Nanobody mutants against a polymerase beta nucleotidyltransferase domain

The target is a polymerase beta nucleotidyltransferase domain-containing protein from Pseudomonadota.

Target sequence: MKLQDKELALVQKILSEIVPHCEVWAFGSRVKGNPKPFSDLDLALVDNKPIPLDTRASLAEAFSESDLPWKVDLVDWHSISPEFQKIIRASYEVIQTPASSKPSR

Starting nanobody, numbered sequentially along the chain: EVQLVESGGGLVQPGGSLTLSCAASGFTVSDWYMAWYRQAPGKKRELVAYIDGGGSFSYMKSVKGRFTISRDNAKNSVYLQMNSLRAEDTAVYYCAASPPLRVTVYWGQGTLVTVSS

Predicted starting complex, target first:
């Protein structure tokens, strides 16, 4: 995956604080292609339910307030089309694995 | 182009009522998560109420029973009916919208609600 170790660590810290039970996949140009210096980091939040609104707002705020030099673009795996899921599955990297099973509701 | 335009804020006495409106364009409100947030001076923005595309809704504890979120699909609008207002409800109120597919939130400009004697 094409970003600095300190940048990845900051992304992982934010994710673990807000969505610790969510598996998170990186995809897009930073995994598959040749990203430009300010290319977005594309992440899929993988869960068996849609991500709740307050969680979405918390993630957006945390990444916006961070010192990252590029945007983090988050997609909700549960809500995207099967075709888009197939594209992501073809080329992704796991950047967060949940430590325990996710609550069912 | 996604746009959210709030209206209905103002000065009101404790115990009074206000109705906030959020006119949406660029998307269909019934398909998205719609919410009201508020931010008091020196405090973090907080979720007040939301309604999703399936008709589920929720309220923060301090406003439950006093505030009602509703949606008018024909007008592509969302409302917050605020009753029994208290001084601690004083804040800038923001309409927020989130598409189901992307974990992002669009914000309106905000409308000020002041509750004072």
């Amino acid at each position: 995956m094409k970003l600095q170790d300190k940048e990845l660590a900051l992304v992982q810290k934010i994710l673990s604080e807000i969505v610790p039970h969510c598996e998170v996949w990186a995809f897009g140009s930073r995994v598959k292609g040749n990203p430009k210096p300010f290319s977005d980091l594309d992440l899929a939040l993988v869960d068996n339910k849609p991500i709740p609104l307050d969680t979405r707002a918390s993630l957006a705020e945390a990444f916006s307030e961070s010192d990252l030099p590029w945007k983090v673009d988050l997609v909700d795996w549960h809500s995207i089309s099967p075709e888009f899921q197939k594209i992501i599955r073809a080329s992704y990297e796991v950047i967060q694995t949940p430590a325990s099973s996710k609550p069912s509701r | 182009e996604v746009q959210l335009v709030e209206s209905g804020g103002g000065l009101v006495q404790p115990g009074g009522s206000l109705t906030l409106s959020c006119a949406a364009s660029g998307f269909t409100v019934s398909d998205w998560y719609m919410a009201w947030y508020r931010q008091a001076p020196g405090k973090k923005r907080e979720l007040v109420a939301y309604i999703d595309g399936g008709g589920s809704f929720s309220y923060m504890k301090s406003v439950k029973g006093r505030f009602t979120i509703s949606r008018d699909n024909a007008k592509n609008s969302v409302y917050l009916q605020m009753n029994s207002l208290r001084a601690e409800d004083t804040a800038v109120y923001y309409c927020a919208a989130s598409p189901p597919l992307r974990v992002t939130v669009y914000w309106g400009q905000g409308t000020l609600v002041t509750v004072s004697s």

Every structure here, and every verdict on whether a mutation strengthens, weakens or maintains binding, is computed rather than measured.

1. What does L101T do? The nanobody's L101, in CDR3, forms a backbone-to-backbone hydrogen bond with target D76 and rests against target I80. The mutant far outperforms the starting design in silico and becomes the parent sequence. T101 keeps both contacts and adds target S79, suggesting that a smaller, polar side chain suits this spot better than leucine.

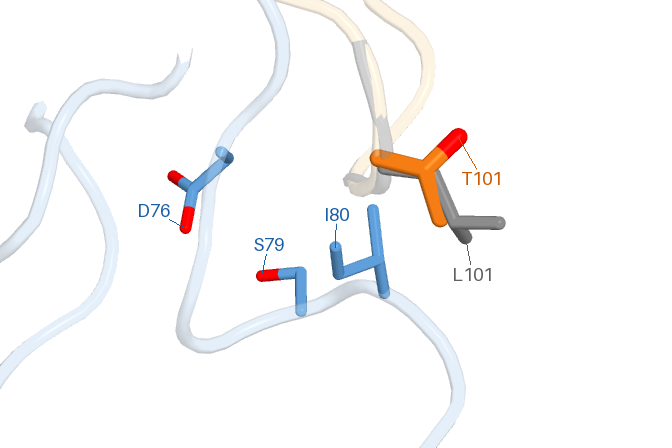
L101T beside target D76, S79 and I80, with the old side chain gray, the new one orange and target residues blue. These views use one predicted model apiece and draw its polar contacts as dashes; the text follows the consensus of the predictions, so the two can differ.

2. How does G53T/T101H fare? G53, in CDR2, has no lasting contact with the target, while T101 touches target D76, S79 and I80. This pair outperforms the parent sequence in silico, and both mutations are carried forward. T53 stays off the interface, and H101 keeps D76 and I80 but loses S79. The contacts do not explain the gain, and neither mutation can be credited alone.

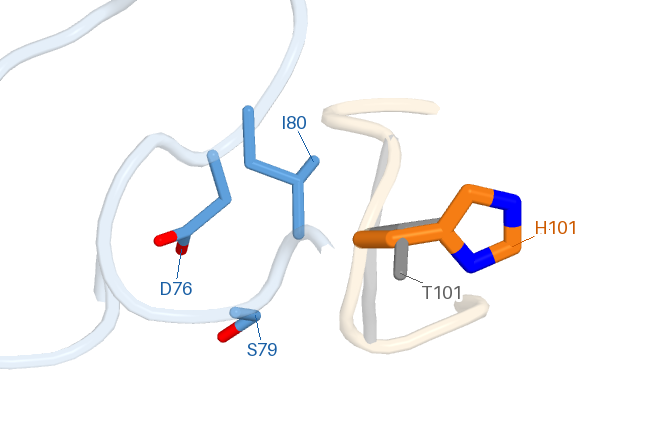
T101H with target D76, S79 and I80.

3. What happens with P100D/R102W? Both CDR3 residues hydrogen-bond to target R56 through their backbones; P100 also bonds to target S79, and R102 forms a salt bridge with target D73. In silico, the mutant underperforms by a wide margin. No reliable binding pose emerges, perhaps because the loop loses proline's stiffness, arginine's charge pairing, or both.

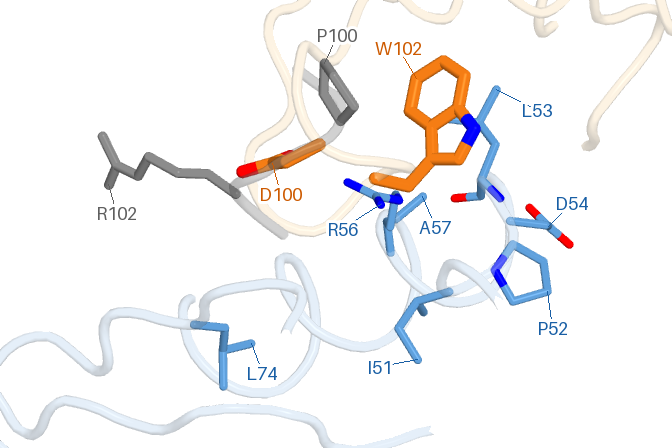
P100D/R102W overlaid on the parent's pose, near target L53, D54, R56 and L74.

4. What about P99D/V103F? The backbone of P99 bonds to target R56. V103 nestles among target L45, R56, L59, L74 and D76, pairing its backbone with that of L74. The mutant greatly underperforms in silico and cannot be placed on the target with confidence. A looser loop or a crowded valine site could be responsible.

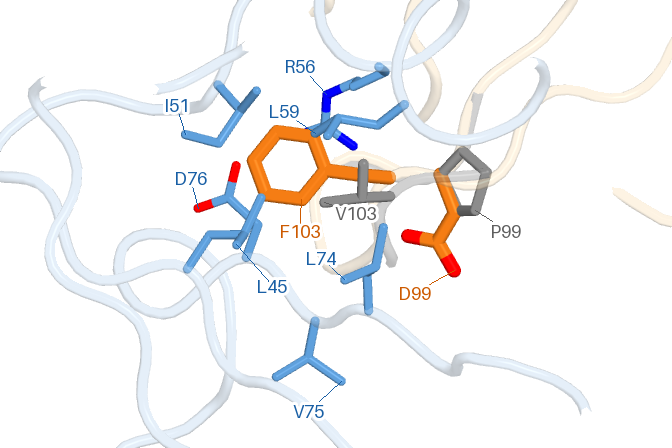
P99D/V103F overlaid on the parent's pose, near target L45, R56, L59, L74 and D76.

5. What is the effect of A35V? A35, in CDR1, only grazes target L53, a helix residue. This single mutation underperforms heavily in silico. V35 does pack against L53, so the added contact does not account for the result; a branched side chain may be too bulky here.

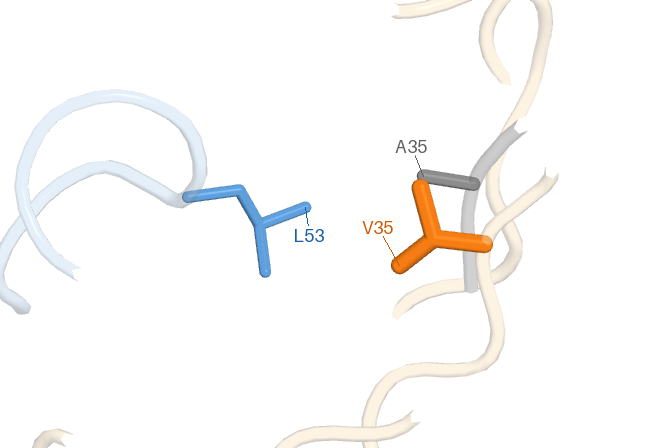
A35V with target L53.

6. How does P100Q/V103W compare? P100 makes backbone bonds to target R56 and S79, and V103 occupies the largely hydrophobic patch around target L59 and L74. The parent sequence far outperforms this mutant in silico. No dependable pose is found. Tryptophan may not fit the patch, though losing the proline could also matter.

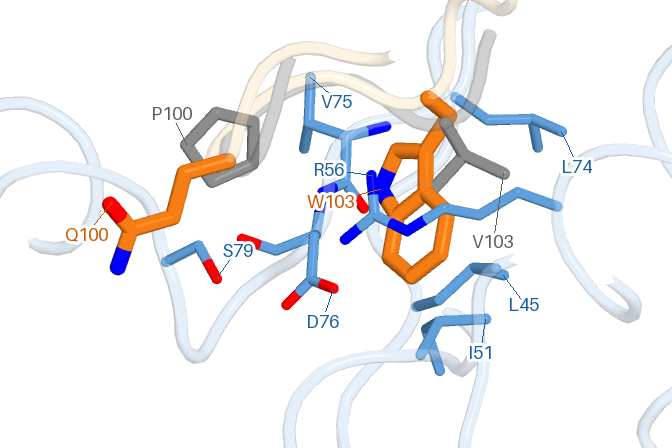
P100Q/V103W overlaid on the parent's pose, near target L45, R56, L74, D76 and S79.

7. What comes of W32Y/P99D? W32, in CDR1, makes no consistent target contact, whereas the P99 backbone bonds to target R56. The pair underperforms severely in silico, leaving the binding pose uncertain. Proline may shape the loop around R56, but P99D is not tested alone.

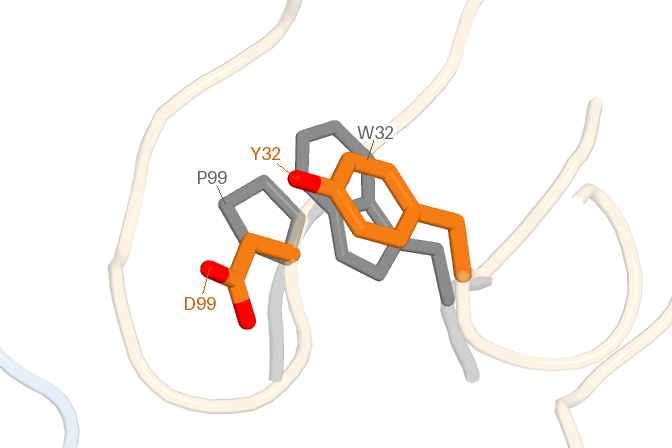
W32Y/P99D, with no target residue close enough to draw.

8. Where does H101S/V103F land? H101 touches target D76 and I80, and V103 lies between the target helix bearing L59 and the strand bearing L74. In silico it underperforms by a long way, with no trustworthy pose. Suspicion falls on V103F, shared with mutant 4, although both cases include a second mutation.

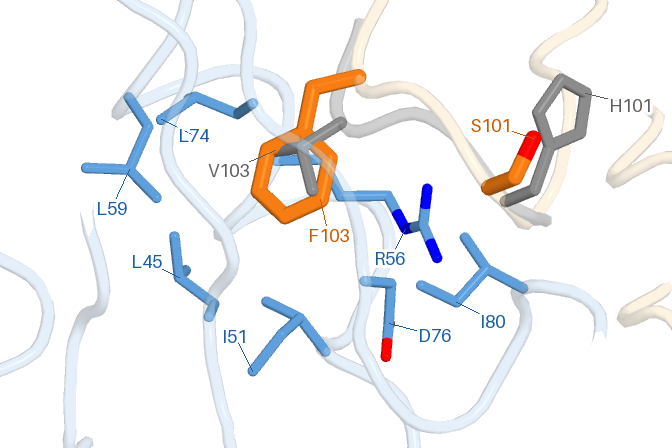
H101S/V103F with target L45, R56, L59, L74, D76 and I80.

9. What does V103F do alone? V103 contacts target L45, L59 and L74, along with R56 and D76. The mutant greatly underperforms in silico, and the complex has no convincing arrangement. Phenylalanine is therefore enough to cause the drop, probably because this hydrophobic site accommodates a compact side chain more easily than a ring.

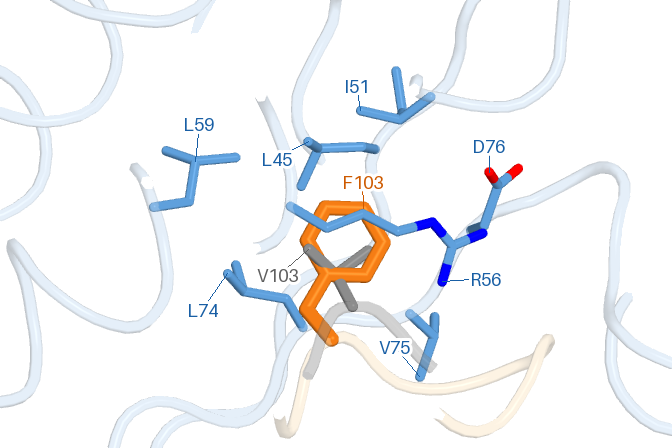
V103F with target L45, I51, R56, L59, L74 and D76.

10. How does F57T perform? The nanobody's F57, in CDR2, has no stable contact with the target. The mutant roughly matches the parent sequence in silico and is not kept. T57 likewise stays off the interface, which may explain the tolerance, although nanobody Y50 loses its contact with target L53.

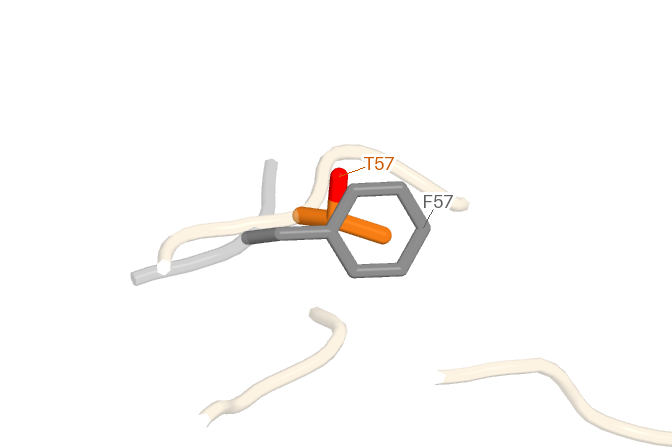
F57T, with no target residue close enough to draw.

11. What follows from Y50I/S98A? Y50, in CDR2, leans on target L53, and S98, in CDR3, hydrogen-bonds to target R56. Together the mutations underperform sharply in silico and give no reliable pose. Alanine lacks serine's hydroxyl, a plausible cause, but its effect cannot be separated from that of Y50I.

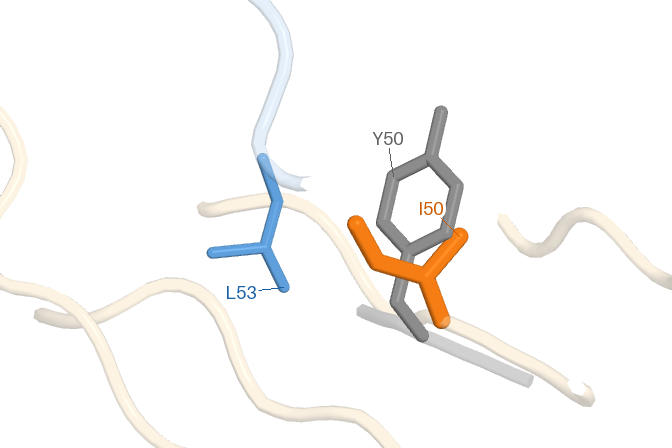
Y50I with target L53.

12. What about Y50D/V105M? Y50 touches target L53, while V105, in CDR3, lies against target R56 and A57 on the same helix. The mutant outperforms in silico and becomes the parent sequence. D50 still touches L53, and M105 reaches L53 while keeping R56 and A57. Methionine's long, flexible side chain may cover the helix better, though either mutation could supply the gain.

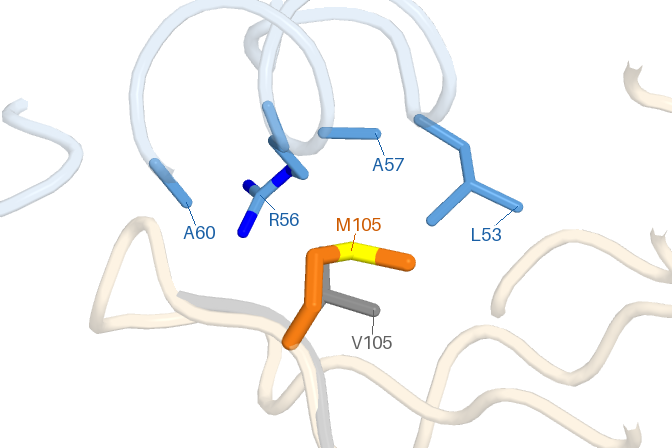
V105M with target L53, R56, A57 and A60.

13. How does H101S/V103F behave in this new parent sequence? H101 contacts target D76 and I80, and V103 contacts target R56, L59, L74 and D76. The pair again underperforms by a large margin in silico. This time there is a pose: S101 adds target S79, and F103 adds target L45, I51 and V75. However, nanobody S98 and M105 both lose hold of target R56, suggesting that the ring fits only by disturbing the rest of the loop.

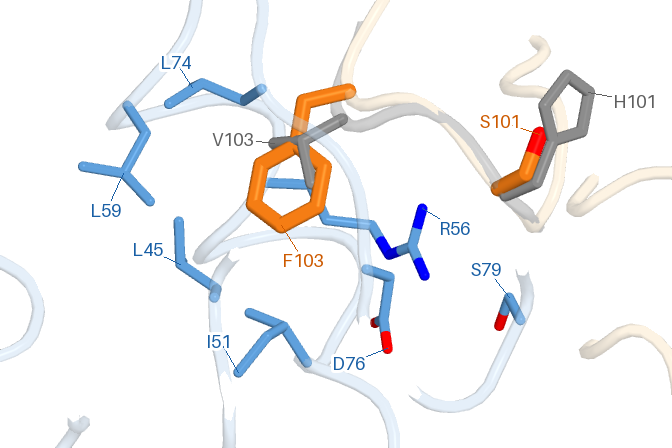
H101S/V103F with target L45, I51, R56, L74, D76 and S79.

14. What does S98N/P99S bring? Both original residues hydrogen-bond to target R56, P99 through its backbone. In silico, the parent sequence far outperforms the mutant, whose placement is unresolved. Both replacements can form hydrogen bonds, so the trouble may lie in side-chain length or loop shape.

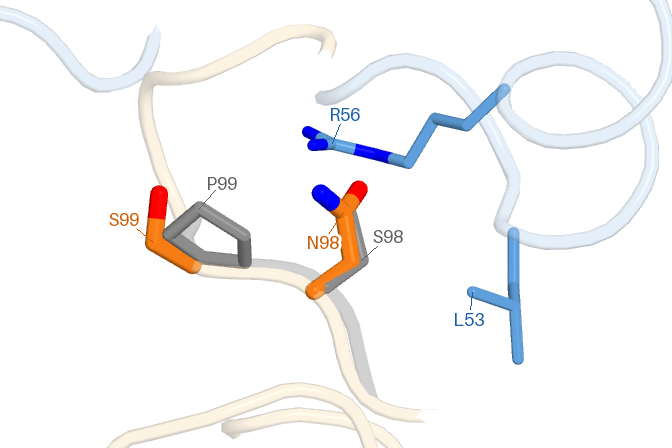
S98N/P99S overlaid on the parent's pose, near target L53 and R56.

15. How does A35M/D50G turn out? A35 brushes target L53, and D50 sits more firmly against it. The mutant underperforms heavily in silico. M35 now presses on L53, while G50 hardly reaches it. Nanobody Y37 loses its hydrogen bond to target D54, and M105 trades target L53 and R56 for A60. As with A35V, bulk at position 35 may disturb the fit, though the glycine could contribute.

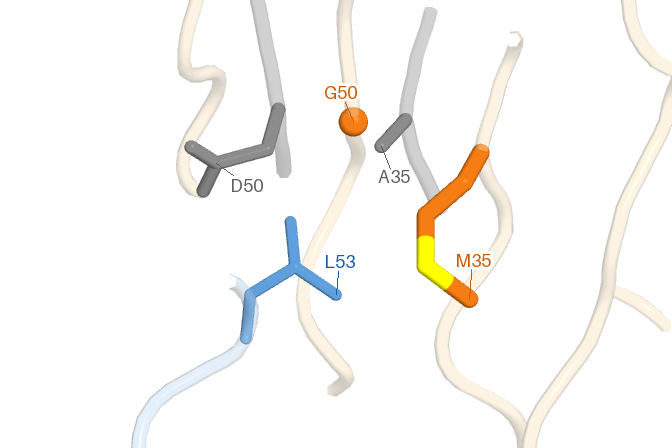
A35M/D50G with target L53.

16. What results from P100W/M105F? The P100 backbone bonds to target R56 and S79, and M105 covers target L53, R56 and A57. This mutant greatly underperforms in silico, yielding no credible pose. Tryptophan may reshape the loop, or a rigid phenyl ring may follow the helix less well than methionine.

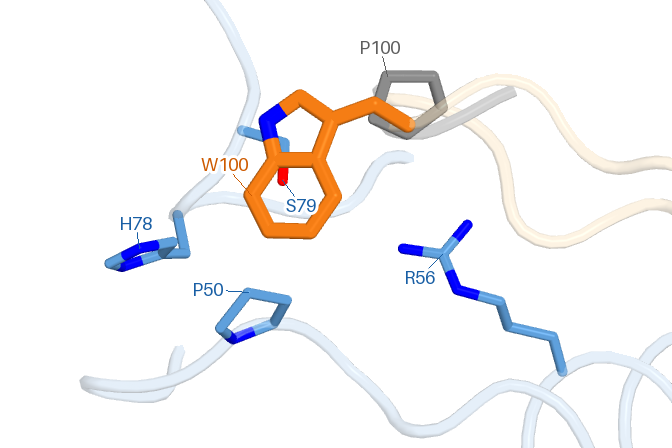
P100W overlaid on the parent's pose, near target P50, R56, H78 and S79.

17. What is the effect of S98E? S98 hydrogen-bonds to the positively charged target R56. In silico, the mutant underperforms by a wide margin, and no clear pose emerges. Although glutamate could in principle pair with arginine, it is probably too long for the space serine occupies.

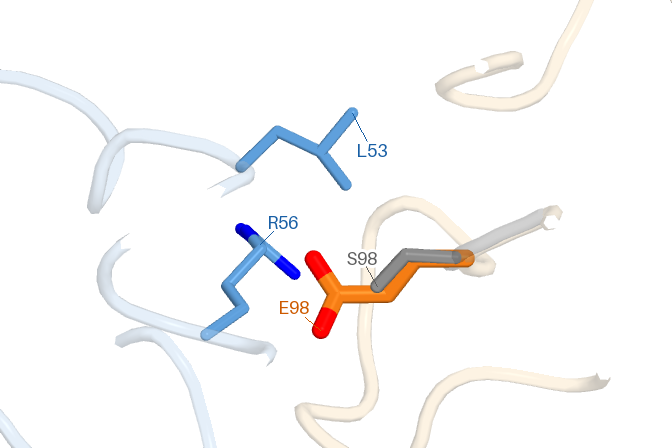
S98E overlaid on the parent's pose, near target L53 and R56.

18. How does Y33S/S98Y fare? Y33, in CDR1, lies against target L53 and R56, and S98 bonds to that same arginine. The swap underperforms severely in silico and cannot be positioned reliably. It may leave a gap at position 33, crowd position 98, or both.

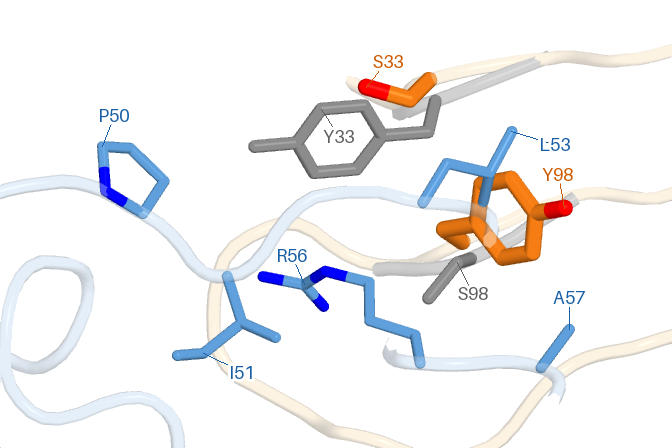
Y33S/S98Y overlaid on the parent's pose, near target P50, I51, L53, R56 and A57.

The best design overall is mutant 12, which carries Y50D/G53T/L101H/V105M relative to the start. It far outperforms the starting design in silico, and its interface is predicted with confidence.

Its sequence: EVQLVESGGGLVQPGGSLTLSCAASGFTVSDWYMAWYRQAPGKKRELVADIDTGGSFSYMKSVKGRFTISRDNAKNSVYLQMNSLRAEDTAVYYCAASPPHRVTMYWGQGTLVTVSS

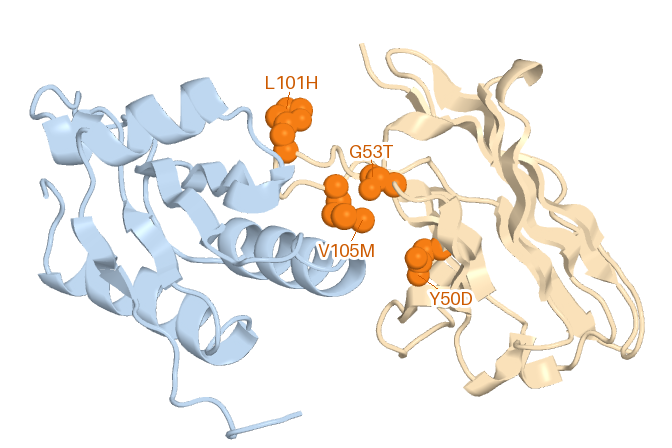
The whole final complex, with the target pale blue, the nanobody pale orange and side chains that differ from the start as orange spheres.

The predictions favor a binder whose CDR3 surrounds target R56, with hydrogen bonds from S98 and the backbones of P99, P100 and R102. The backbones of nanobody H101 and V103 then pair with the target strand at D76 and L74. Position 98 appears to want serine, 103 a compact hydrophobic residue such as valine, and 101 a polar one such as threonine or histidine.

Along the target helix, nanobody Y33, D50 and M105 gather around L53, although the gain from D50 and M105 is seen only as a pair. In the nanobody framework, Y37 and L47 meet target D54, and R45 forms a salt bridge with target E61.

The predictions disfavor aromatic rings at nanobody position 103, longer side chains at 98 and residues larger than alanine at 35. They also favor keeping both prolines, though these are only replaced alongside other mutations. An extra contact seems worth little to predicted binding if it costs the hold on target R56.